# A minibinder against a bacterial thioredoxin domain-containing protein

The starting design is a 77-residue minibinder that lays its second and third helices against a bacterial thioredoxin domain-containing protein.

Target: MVKTNSMYLELGTQLPFFEMINVNSSNQEKYNFSRLDNRHLLLMFICAHCPFVKYIENHISVLSADIEDQVQTIAISSNDIVTHPSDSPENLRNQAKLQGWTFPYLYDERQVFAKKLKAACTPDFYLFSNAGNKKFPLFYHGQLDSSRPSNDIPITGEDLRAAVQELNKNSNYPNPQQPSLGCNIKWTPGGEPDWFK

Starting design: MREELKKEYEALNRAFTTKRQKRMGKIFMRKFEAIGSENLSKEDIEFIRSNAEELRPLATTPEQKEIVQRILDILDQ

On binder helix 2, Lys19, Arg20 and Arg23 form salt bridges with the target's acidic patch of Asp66, Glu68 and Asp69. Met24 and Phe28 cover target Val62, while Arg30, Lys31 and Ala34 follow the target from Gly100 back to Leu98. Helix 3 meets target Asn58 and Leu98. Nothing here comes from an assay: the structures and all effects on binding are a model's predictions.

## Target Leu98 and the surface around Ala65

Problem: What does Phe47 to Arg, on binder helix 3, do?

Solution: It is predicted to improve binding, and this variant becomes the running best. Arginine rests against target Leu98 as the ring does, while binder Phe28 loses target Val62 and binder Asn51 its hydrogen bond to target Asn58. These contacts do not explain the gain.

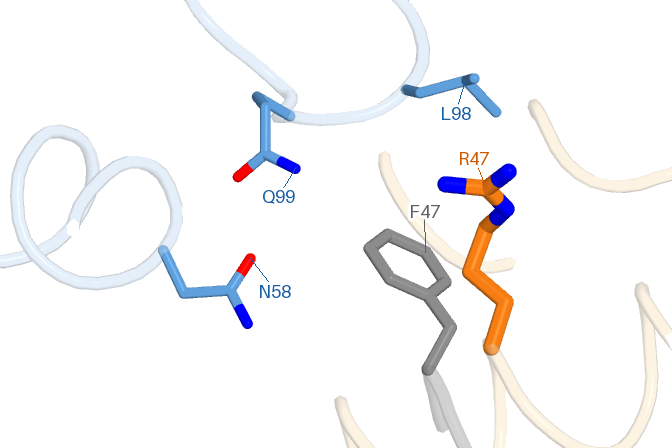
Phe47 to Arg, with the old side chain gray, the new one orange, and target Asn58, Leu98 and Gln99 blue. Here and below, any dashes link polar atoms that lie close in one sampled model; the description keeps to bonds found in a majority of the models.

Problem: How does Arg23 to His, on binder helix 2, fare?

Solution: It is computed to be strongly unfavorable. Arginine pairs with target Glu68 and Asp69 and hydrogen-bonds to the Ala65 backbone, whereas the histidine variant cannot be placed reliably. Histidine, short and mostly uncharged, probably suits this acidic patch poorly.

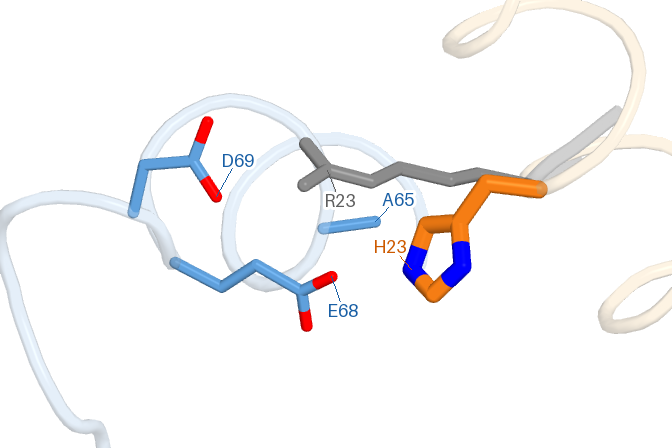
Arg23 to His, with target Ala65, Glu68 and Asp69.

Problem: What about Ile27 to Thr, one turn along?

Solution: Predicted binding is essentially unchanged, and Ile27 stays. Both side chains only graze target Ser61, Ala65, Gln99 and Gly100, so added polarity may matter little. Binder Phe28 regains target Val62.

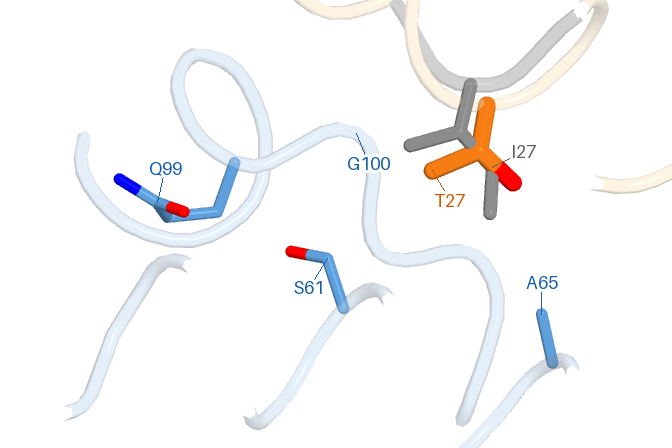
Ile27 to Thr, with target Ser61, Ala65, Gln99 and Gly100.

## The target's Lys97 to Gln99 stretch and Asp69

Problem: What follows from Ala34 to Glu on binder helix 2?

Solution: This substitution is predicted to impair binding severely. Alanine sits against target Leu98; glutamate also touches Lys97, and binder Arg20, Phe28 and Glu54 gain packing. Despite that, a larger, charged group seems ill suited beside the leucine.

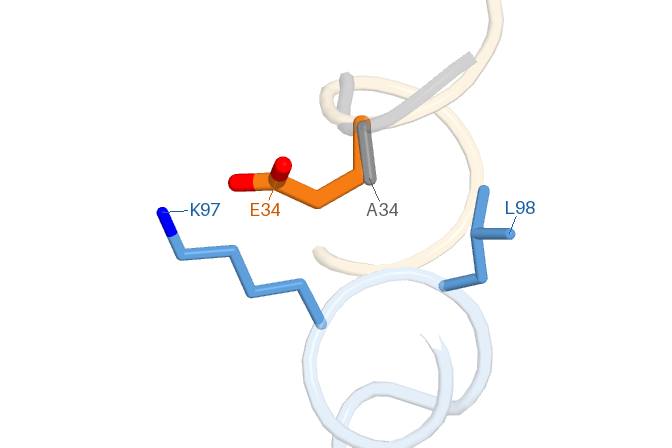
Ala34 to Glu, with target Lys97 and Leu98.

Problem: How does Lys31 to Arg, on the same helix, compare?

Solution: It is computed to be unfavorable. Arginine keeps lysine's packing against target Gln99 and adds hydrogen bonds to Ser61, Gln99 and the backbones of Asn58 and Gln99. Binder Ile27 and Arg30 settle against target Gly100, but Arg30 loses its hydrogen bond there, which may offset the additions.

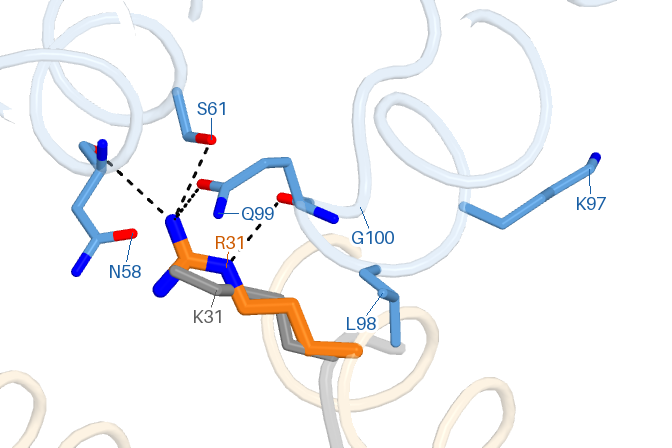
Lys31 to Arg, with target Asn58, Ser61, Gln99 and Gly100.

Problem: What is the effect of Lys19 to Ser, earlier in helix 2?

Solution: Serine is predicted to impair binding. Lysine's salt bridge to target Asp69 disappears with no lasting contact in its place, suggesting that the charge pair helps in this design.

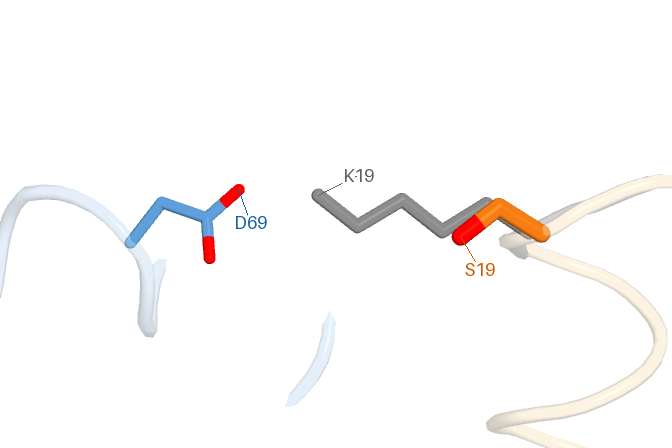
Lys19 to Ser, with target Asp69.

Problem: What happens with the binder's Ala34 to Asp?

Solution: The substitution is computed to be highly unfavorable. Alanine's fit against target Leu98 gives way to a complex with no dependable arrangement. As with glutamate, a carboxylate may be hard to accommodate here.

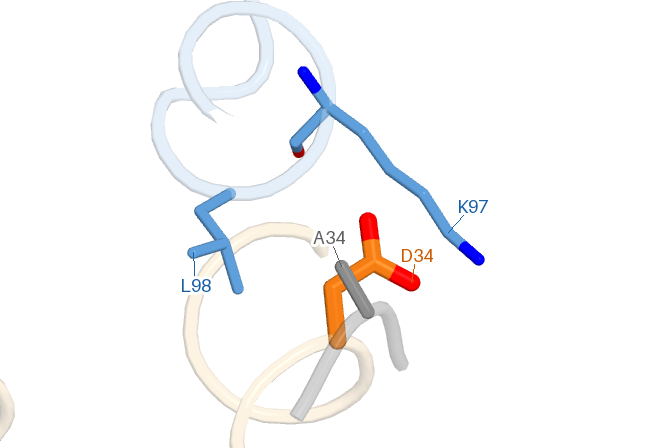
Ala34 to Asp, with target Lys97 and Leu98.

Problem: And the binder's Lys19 to Arg?

Solution: This one is computed to be neutral, so Lys19 remains. Either long, positive side chain makes the salt bridge to target Asp69.

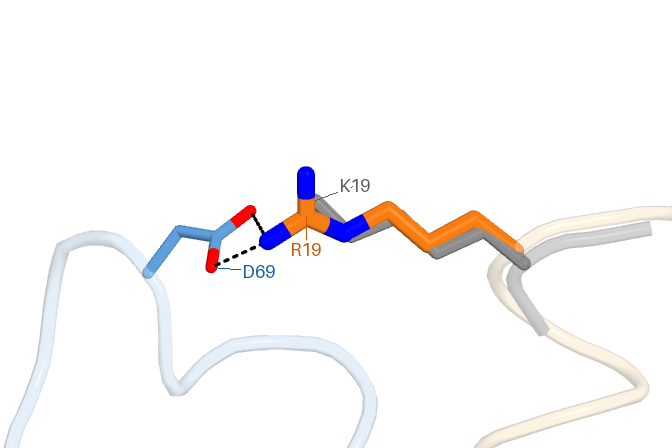
Lys19 to Arg, with target Asp69.

## Target Leu98 and the Gly100 loop

Problem: What does Arg47 to Ile do on binder helix 3?

Solution: It is predicted to impair binding. Arginine lies against target Leu98, but isoleucine holds no steady contact. Though hydrophobic, it is probably too short to reach.

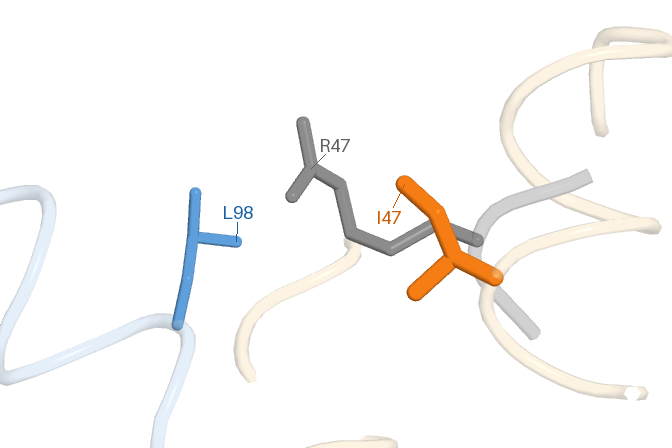
Arg47 to Ile, with target Leu98.

Problem: How does the binder respond to Ala34 to Arg?

Solution: Arginine is computed to be very unfavorable. It trades alanine's contact with target Leu98 for packing against Lys97 and a hydrogen bond to that residue's backbone, while binder Arg20, Phe28 and Arg30 gain packing. Since both charges fare badly, the site appears to prefer something small and nonpolar.

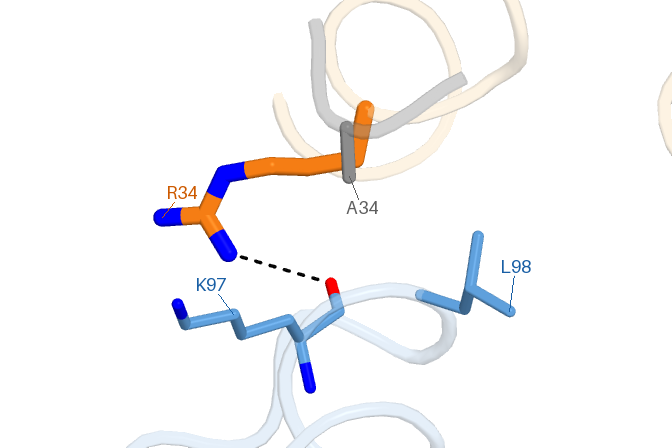
Ala34 to Arg, with target Lys97 and Leu98.

Problem: What comes of Arg30 to Ser on binder helix 2?

Solution: The variant is predicted to impair binding. Arginine hydrogen-bonds to the backbone of target Gly100 and leans on Thr102; serine merely brushes Gly100. Lost reach into this loop likely outweighs binder Phe28's renewed contact with target Val62.

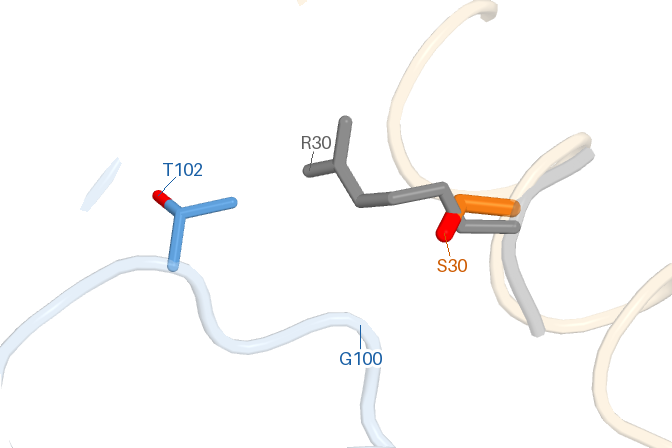
Arg30 to Ser, with target Gly100 and Thr102.

Problem: Where does the binder's Arg47 to Lys lead?

Solution: Lysine is computed to be unfavorable. It keeps the charge but loses target Leu98, so charge alone seems insufficient. Elsewhere, binder Glu54 gains a hydrogen bond to target Asn58, and binder Ile27 and Arg30 press against target Gly100, though Arg30's hydrogen bond there is lost.

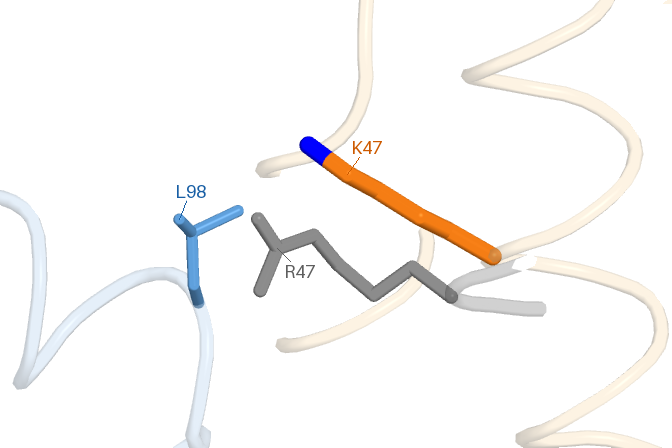
Arg47 to Lys, with target Leu98.

## The target surface from Asn58 to Asp69

Problem: What does Lys19 to His do on binder helix 2?

Solution: It is predicted to impair binding. The salt bridge to target Asp69 dwindles to a glancing touch, plausibly because histidine is shorter and largely neutral.

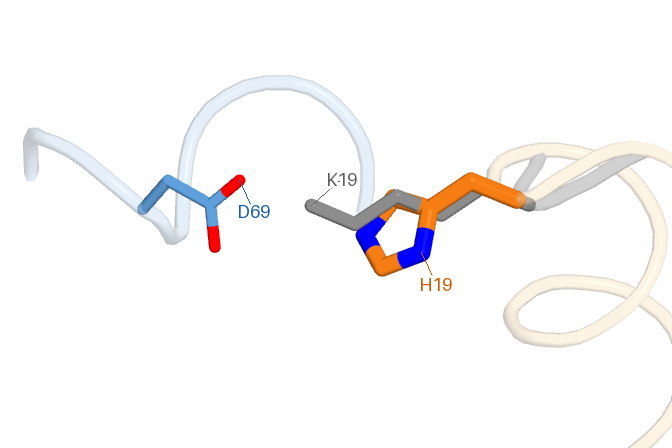
Lys19 to His, with target Asp69.

Problem: How does Glu54 to Ala, on binder helix 3, turn out?

Solution: Alanine is computed to be favorable and joins Arg47 in the running best. Glutamate hardly meets target Asn58, whereas alanine nestles against it. Binder Arg20, Phe28 and Arg30 gain packing on target Asp66, Val62 and Gly100 respectively, so the smaller residue may let the helices seat more closely.

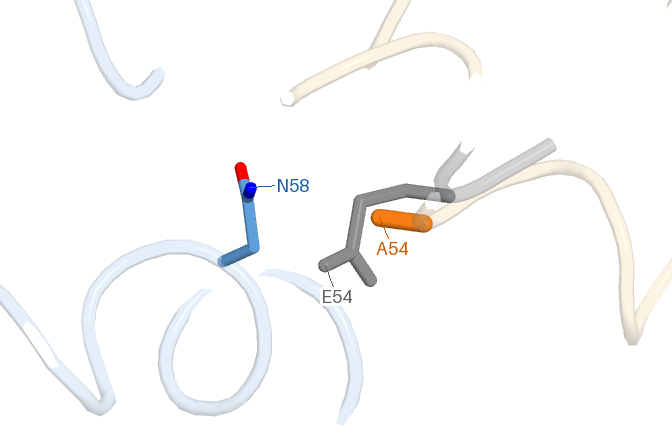
Glu54 to Ala, with target Asn58.

Problem: What results from Met24 to Ile on binder helix 2?

Solution: It is predicted to improve binding and is carried forward. Methionine touches target Val62 and Ala65, isoleucine only Val62, but binder Ile27 now meets target Gly100 and binder Phe28 reaches target Asn58. The stiffer, branched side chain may help its neighbours settle.

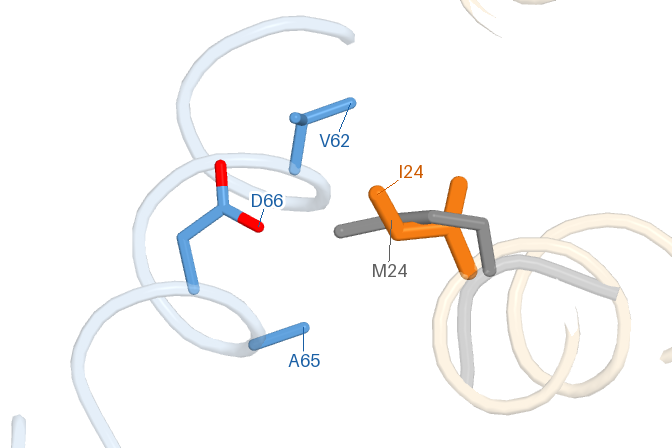
Met24 to Ile, with target Val62, Ala65 and Asp66.

Problem: With Ala54 and Ile24 in the binder, what does Lys19 to His do?

Solution: Here it is computed to be neutral, and Lys19 is kept. The bridge to target Asp69 vanishes and histidine finds no stable partner, but binder Arg23 gains packing on target Ala65. The revised interface may depend less on that bridge.

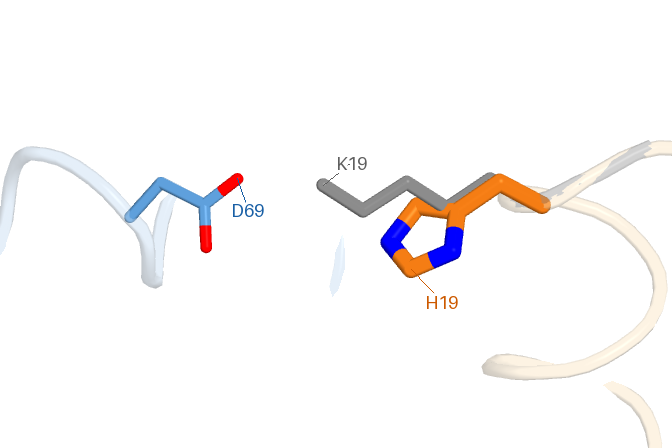
Lys19 to His, with target Asp69.

Problem: How does the binder's Arg23 to Lys compare?

Solution: Predicted binding stays about level, so Arg23 remains. Lysine retains the packing and salt bridge with target Glu68, loses Asp69, and adds packing and a backbone hydrogen bond at Ala65. Set beside histidine's result, this suggests that length and positive charge are what count.

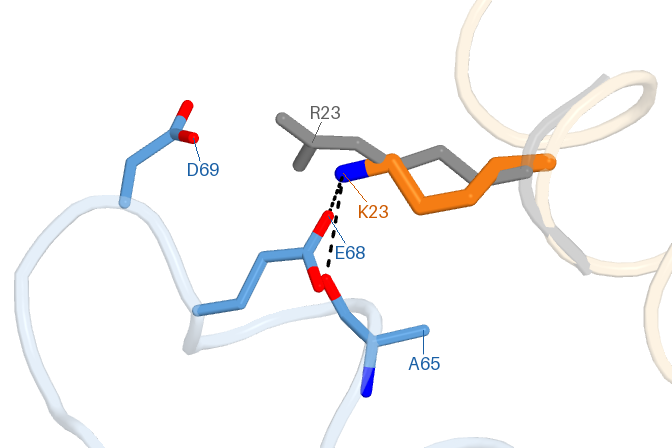
Arg23 to Lys, with target Ala65, Glu68 and Asp69.

## The whole interface

The overall best combines Phe47 to Arg, Glu54 to Ala and Met24 to Ile. Together they are predicted to improve binding greatly over the start, with a confidently modelled interface.

Final design: MREELKKEYEALNRAFTTKRQKRIGKIFMRKFEAIGSENLSKEDIERIRSNAEALRPLATTPEQKEIVQRILDILDQ

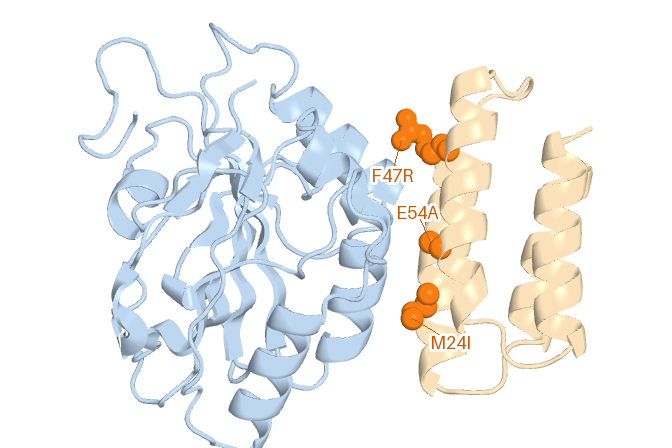
The final complex, target pale blue and binder pale orange, with side chains that differ from the start as orange spheres.

The predictions favor long, positive side chains at binder positions 19, 20 and 23, facing the target's acidic patch. Lysine or arginine serves at 19 and 23, while the case for Arg20 rests on contacts alone. In the middle, binder Ile24 and Phe28 give target Val62 hydrophobic cover, and position 27 tolerates isoleucine or threonine.

They also favor arginine at binder position 30 for the target's Gly100 loop, lysine over arginine at 31 beside target Gln99, and arginine at 47 for target Leu98. Alanine is preferred at binder positions 34 and 54, against target Leu98 and Asn58. The computed outcomes argue against serine at 19 or 30 and isoleucine or lysine at 47, and most strongly against histidine at 23 and larger, charged residues at 34.